Design review of a nanobody against a Darcynin homolog

The starting design was a 116-residue nanobody (VHH) that sat mainly against one helix and the following loop of its target, a Darcynin homolog from Granulibacter bethesdensis. All structures and binding outcomes described here were computed, and none was measured in the lab.

Target sequence: MQRTYTVTIPSFEPALTVFMLVKTSPEWLGFPVERRFALLEEQFTPILRKHAAHVTLRFFDVEFYATRVTDLWMWDARDHHSYQLLVEDLRETAFWDRYFEIVEILPGVENAYARNYGRPAINA

Starting nanobody: QLQLVESGGGLVQAGGSLRLSCTASGSTGDMGWFRQGPGKEREFVAYISSYNGNTYYADSVKGRFTISRDNAKNTLYLQMNSLKSEDTAVYYCAAYVGTIFGGLVWGKGTRVTVSS

Computed backbone of the complex, before any changes:
Amino acid sequence: MQRTYTVTIPSFEPALTVFMLVKTSPEWLGFPVERRFALLEEQFTPILRKHAAHVTLRFFDVEFYATRVTDLWMWDARDHHSYQLLVEDLRETAFWDRYFEIVEILPGVENAYARNYGRPAINA
Amino acid sequence: QLQLVESGGGLVQAGGSLRLSCTASGSTGDMGWFRQGPGKEREFVAYISSYNGNTYYADSVKGRFTISRDNAKNTLYLQMNSLKSEDTAVYYCAAYVGTIFGGLVWGKGTRVTVSS
């Protein structure tokens, strides 16, 4: 008797959203494209896979709109500890402040203004 | 819709071995195993890259567990050797789907109980 599972990855409700504003380094830009993807798969992706039950990443290209940074890494984490554990792994790679300069880290609280006044989320 | 079906869980004595299987209903990217012990958060066990075939393990299972994949059968395996009571958990197959926004697809899990 075959068991069939239909599993949608549930969105966990994150307690922490962190925006990392980053800029590609000359070293990174000097690699051939194939090398860049290989480095991502060897060093960056394993961290994403390891932490996927507790942290997710949305990756935005922003160089078309800004000159200070080239990318935004938006991390949604279940809690501060989950974020910390991911960052501990990431800091051991060349992706932390070498291939990409970490320009700014901005933790955020979603809809805090509306919530503080007991109002619906702005543009929800 | 991608579906993952695990099998191979059961009761096993400490020091024993068990092989878990997970069959995917369609093409997948990276795949892995997670586990959840009683009263604990779901934790990473192992994954295998669809890009280069490299395997990655949690420290607690390195040298004892081996992840492998048969692409022709769309089947992921976890060979678990030298089992310890700490390995008692529900084991979940996971597939990393789509872009970064696609997230993980989970199986329902298969229970492994290691008795001492």

Numbering runs sequentially along each chain and follows no antibody scheme. The interface centred on target R49, which formed a salt bridge with binder D30 and lay against binder Y47 and Y96. That aspartate was also near the like charge of target E41. Along the helix, binder Y51 covered target A38 and E41, binder Y47 and Y56 met target P46, and binder F44 rested on target K50. In the loop, binder L104 touched target A52, and binder F34 and W106 shared target A53. Farther along, binder F101 leaned on target R58.

Round 1 combined the binder mutations D30->Q and F101->E, and ranked worse than the start. Glutamine removed the charge that had paired with target R49, while glutamate replaced the ring that had lain on target R58. Either loss could have mattered, but the two were not separated, and the variant could not be placed reliably on the target. Neither was kept.

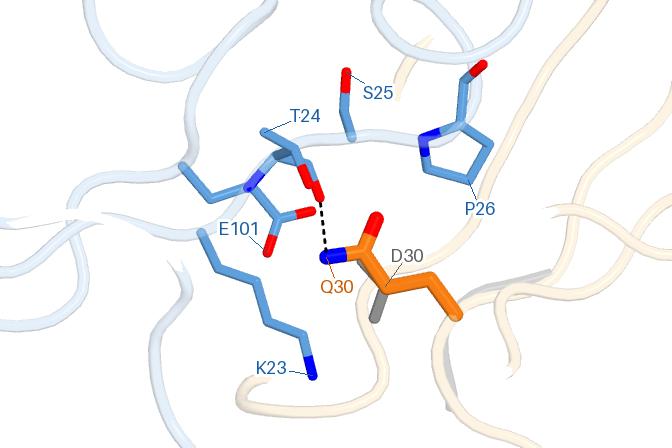
Binder D30->Q and F101->E near target K23, T24, S25, P26 and E101, with the old binder laid onto the new pose and old side chains in gray, new ones in orange and target residues in blue. The close-ups each come from a single predicted structure, whose polar contacts are dashed; the description keeps to bonds found in a majority of the models.

In round 2, I100->L was predicted to impair binding severely. The isoleucine had only grazed target R58, and the leucine variant had no dependable pose. So faint a contact did not explain so large an effect from moving a side-chain branch. The starting design stayed in place.

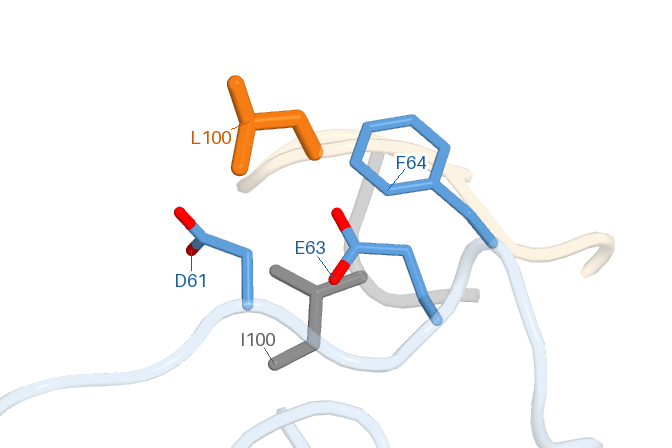
Binder I100->L, with the old binder laid onto the new pose and target D61, E63 and F64 drawn.

Round 3 tried S49->H, which ranked far worse than the start and was dropped. The binder's serine had been just within reach of target E41. A bulky imidazole may not have fitted where a small hydroxyl had, although the new pose was too uncertain to confirm this.

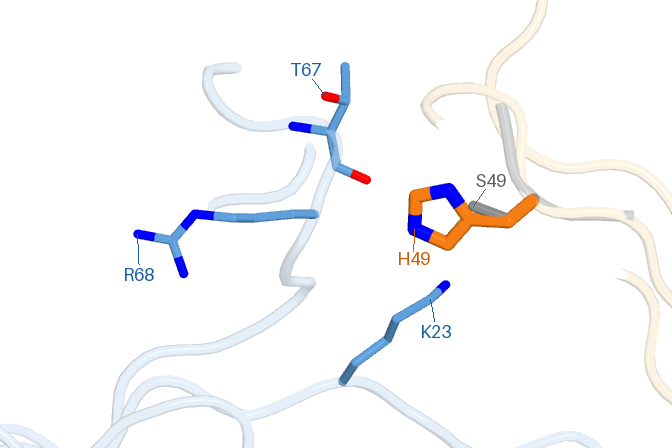
Binder S49->H, with the old binder laid onto the new pose and target K23, T67 and R68 drawn.

Round 4 paired Y96->F with L104->A, and the result was expected to be a much stronger binder. The tyrosine had lain against target R49, and phenylalanine kept that contact while adding target A52. The leucine had occupied that same target alanine, whereas binder A104 made no lasting contact. Elsewhere, binder F34 reached target A52, binder E41 met target H54, and binder R42 met target A53. Removing a hydroxyl and trimming a side chain may have let the target loop settle closer, but this round alone could not divide the credit. The double mutant became the best design so far.

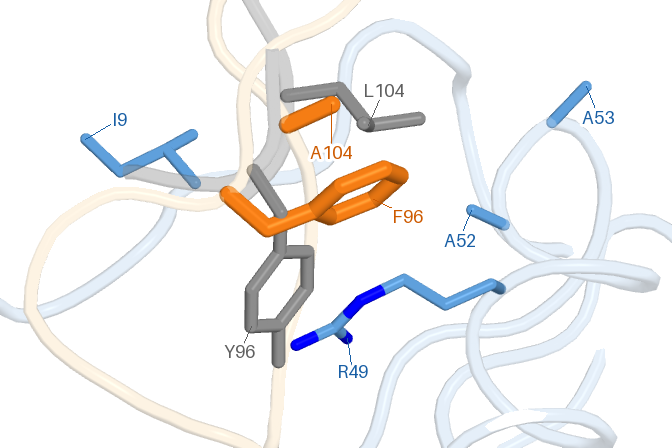
Binder Y96->F and L104->A with target I9, R49, A52 and A53.

Y56->Q, in round 5, was predicted to destabilize the complex greatly. The tyrosine had rested on target P46, and with glutamine no trustworthy pose emerged. Aromatic rings stack well on proline, so a flexible polar amide was probably a poor substitute for that flat surface. Binder Y56 was retained.

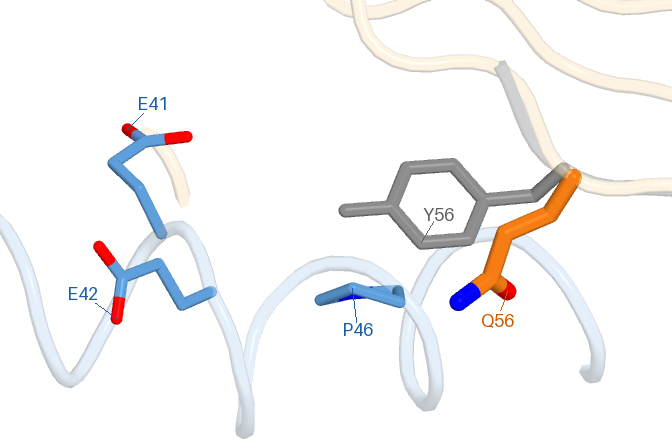
Binder Y56->Q with target E41, E42 and P46.

Round 6 introduced I100->Y and ranked about level with the best design so far. In that design, binder I100 lay against target L40 and hydrogen bonded through its backbone to target R49. Tyrosine preserved both interactions and also reached target F37, while new contacts formed near the target's N-terminus. The added packing brought no clear predicted benefit, and isoleucine stayed.

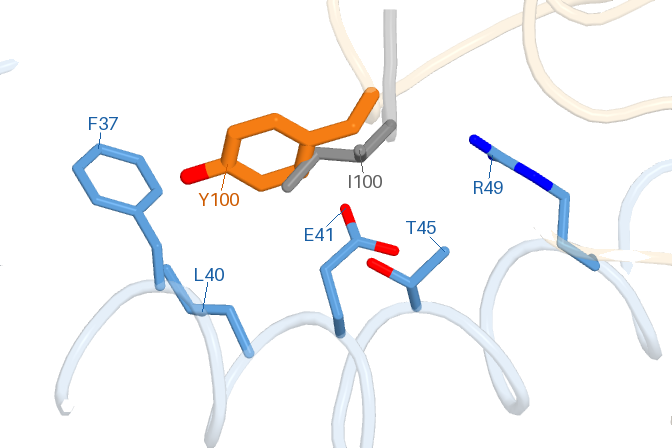
Binder I100->Y with target F37, L40, E41, T45 and R49.

With A104->H in round 7, the design was expected to be a weaker binder. Unlike alanine, histidine engaged the target, at P10 and A52, and the pose moved. Binder F101 gained target R58 and F60, but binder D30 stopped packing against target R49, and binder F34 left target A52. The larger side chain seemed to win its contacts by displacing a better arrangement, so alanine was kept.

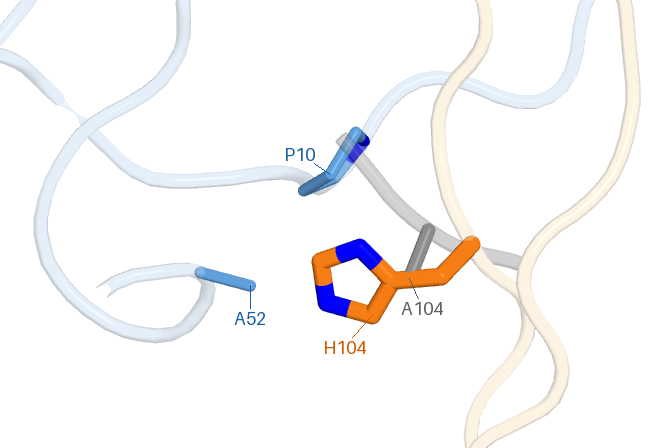
Binder A104->H with target P10 and A52.

Round 8 made I100->G, which was predicted to leave binding about unchanged. Glycine held neither the contact with target L40 nor the backbone bond to target R49. The nanobody shifted, giving up contacts with target A38 and F44 while binder E41 formed a salt bridge with target R78. These changes may have offset one another, and the mutation was not adopted. The contacts did not explain why glycine and tyrosine were tolerated here when leucine was not, though leucine had been tried in the starting design.

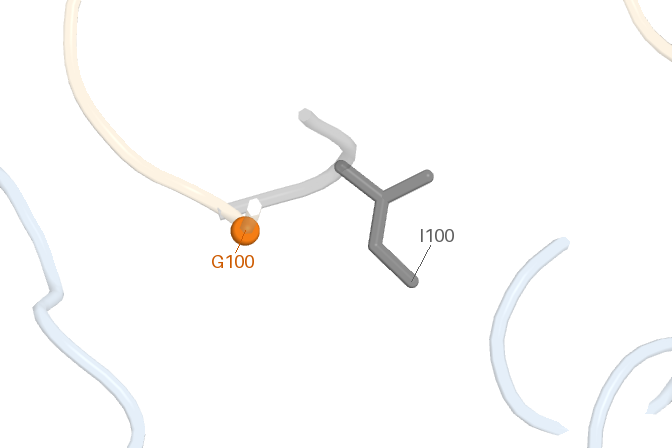
Binder I100->G, with the old binder laid onto the new pose and no target residue near enough to draw.

In round 9, F96->Y ranked far worse than the best design so far. Both rings touched target R49 and A52, but with tyrosine the pose changed. Binder E41 and R42 lost their hold on target H54, and binder I100 lost its backbone bond to target R49, although a salt bridge to target R78 appeared. This reversal isolated one half of round 4 and showed that, with binder A104 present, the hydroxyl alone was costly. A plausible reason was that a polar tip suited the nonpolar surface of target A52 poorly. Phenylalanine stayed.

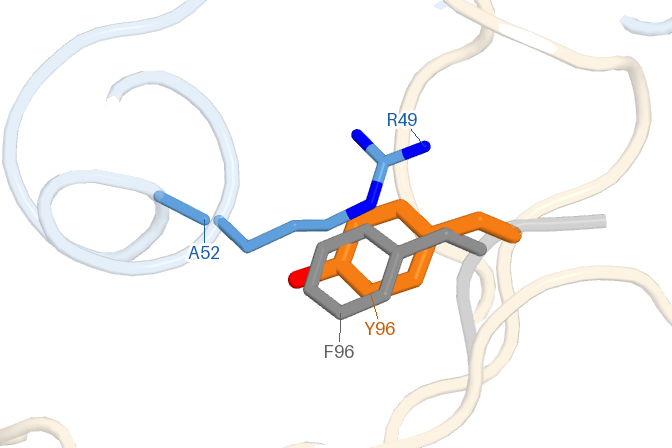
Binder F96->Y with target R49 and A52.

Round 10 brought Y47->L, which was predicted to improve binding. Leucine covered target P46 and R49 as tyrosine had, so this position did not require an aromatic ring. Binder E41 gained the salt bridge with target R78, and binder I100 reached target F37. In exchange, binder F34 left target A52, binder F101 left target L48, and binder G102 lost a backbone hydrogen bond with target L57. The smaller hydrophobic side chain may have seated the helix more comfortably, and it was carried forward.

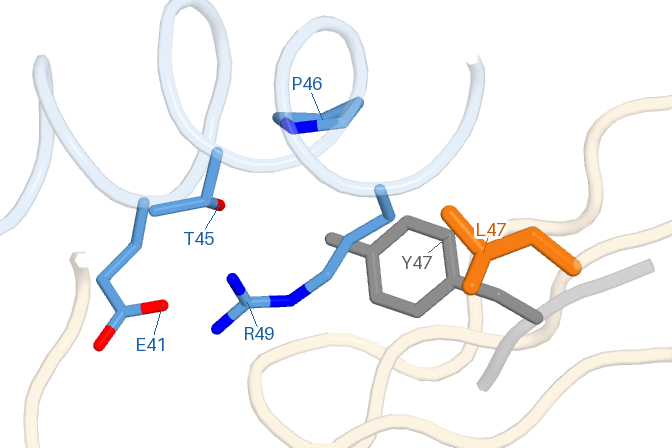
Binder Y47->L with target E41, T45, P46 and R49.

T99->Q, in round 11, ranked about the same as the best design so far. Threonine had only brushed target R49, and glutamine brushed target T4 as well. Binder S27 gained a hydrogen bond to target Q2, while the salt bridge to target R78 disappeared, suggesting that this bridge was dispensable. Threonine was retained.

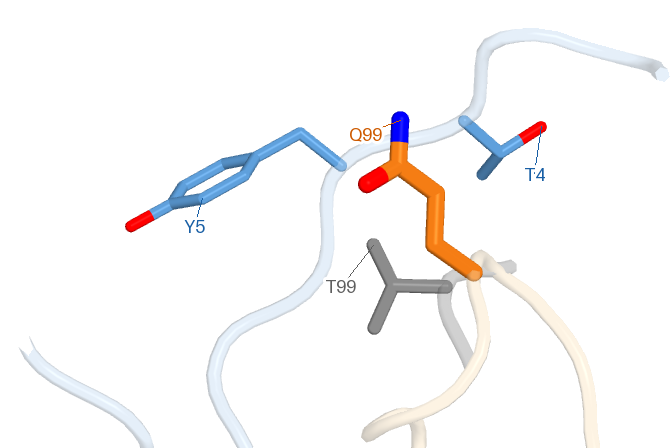
Binder T99->Q with target T4 and Y5.

Round 12 tested F96->W, which was predicted to stabilize the complex slightly. Phenylalanine had touched target R49 and A52, whereas tryptophan lay on the arginine alone. Binder F101 recovered target L48, while binder I100 left target F37 and binder G102 lost a backbone bond to target R49. The broad indole may have offered arginine a better face for a cation-pi interaction, without bringing back tyrosine's hydroxyl. This variant became the best design so far.

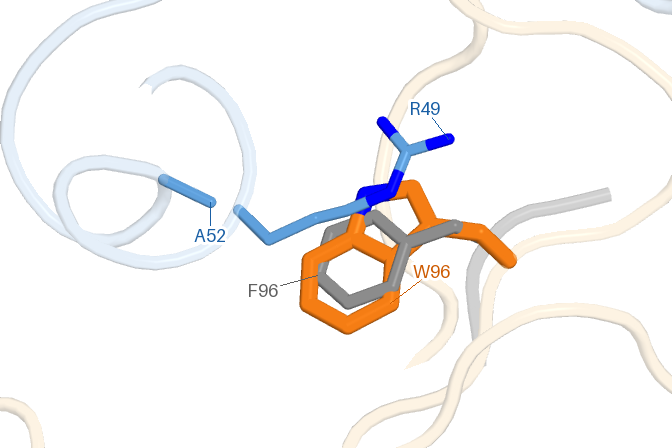
Binder F96->W with target R49 and A52.

Round 13 combined T99->L with G102->Q, and the variant was expected to bind about as well. Binder T99 had by then formed a backbone hydrogen bond to target R49, which leucine reduced to a glancing contact. Binder G102 had skimmed target T8 and R49, and glutamine skimmed only the latter. Neither larger side chain found a firm partner, and neither was kept.

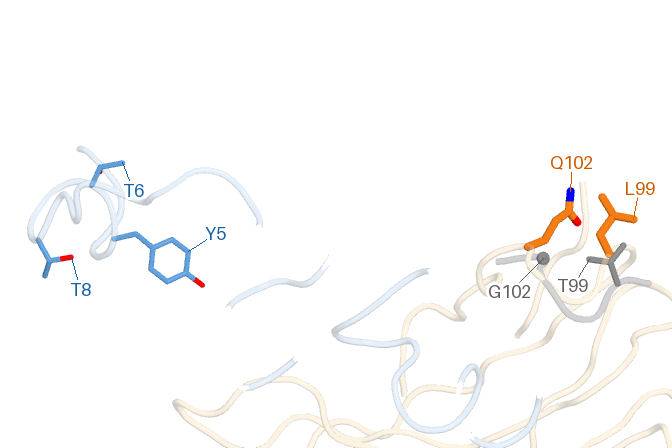
Binder T99->L and G102->Q with target Y5, T6 and T8.

In round 14, V97->T left the ranking essentially unchanged. Neither residue made a consistent contact with the target, and their similar shapes probably allowed the binder's loop to keep its form. Valine stayed.

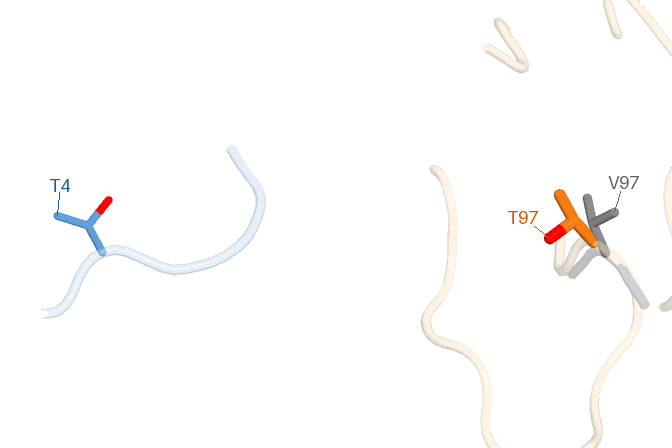
Binder V97->T with target T4.

Round 15 tried G103->L, which was predicted to have little effect on the stability of the complex. Glycine had lightly touched target T8, while leucine settled against target T56. The binder's N-terminus gained contacts with target T6 and V7, but binder L47 came away from target P46. Gains at the edge may have been balanced by that loss on the helix, and the mutation was not adopted.

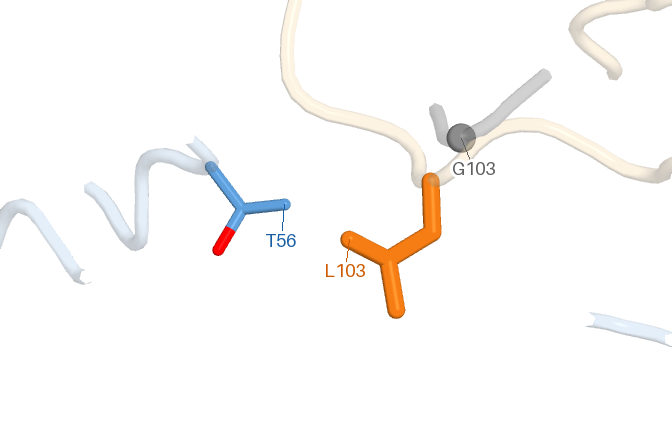
Binder G103->L with target T56.

The best design overall came from round 12 and carried Y47->L, Y96->W and L104->A. It ranked far better than the start, and its interface was predicted with confidence.

Final nanobody: QLQLVESGGGLVQAGGSLRLSCTASGSTGDMGWFRQGPGKEREFVALISSYNGNTYYADSVKGRFTISRDNAKNTLYLQMNSLKSEDTAVYYCAAWVGTIFGGAVWGKGTRVTVSS

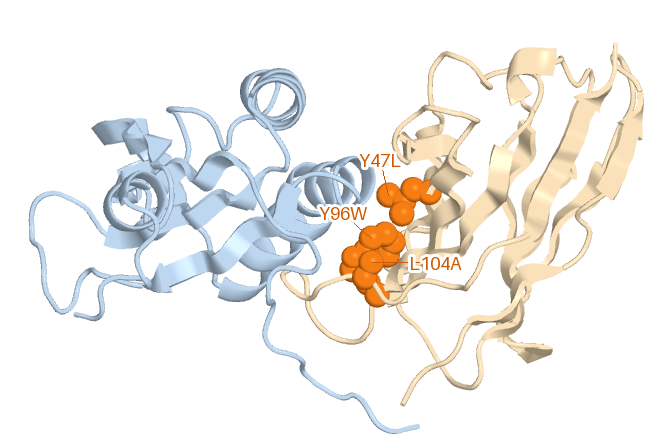
The whole final complex, with the target in pale blue, the binder in pale orange and the side chains changed by Y47->L, Y96->W and L104->A as orange spheres.

Taken together, the predictions favored a binder built around target R49. In the final model, that arginine had a salt bridge from binder D30, packing from binder L47 and W96, and backbone hydrogen bonds from binder T99 and I100. Binder position 96 did best with an aromatic ring lacking a hydroxyl, with tryptophan slightly ahead of phenylalanine. At target P46, the preferred binder residues were leucine at 47 and tyrosine at 56, while binder position 104 did better with a small alanine than with histidine.

Around this centre, binder F101 lay against the hydrophobic target residues F44, L48, L57 and F59, binder Y51 and F44 covered the helix, and binder F34, E41, R42 and W106 held the target loop at A53 and H54. None of these was mutated alone, so the case for keeping them rested mainly on their modelled contacts. The predictions argued against binder tyrosine at 96, glutamine at 56 and histidine at 104, and, in the starting design, against histidine at 49, leucine at 100 and the pairing of D30->Q with F101->E. Later mutations at binder positions 97, 99, 100, 102 and 103 made little difference even when they added contacts, so the predictions favored refining the fit around target R49 and P46 over enlarging the interface.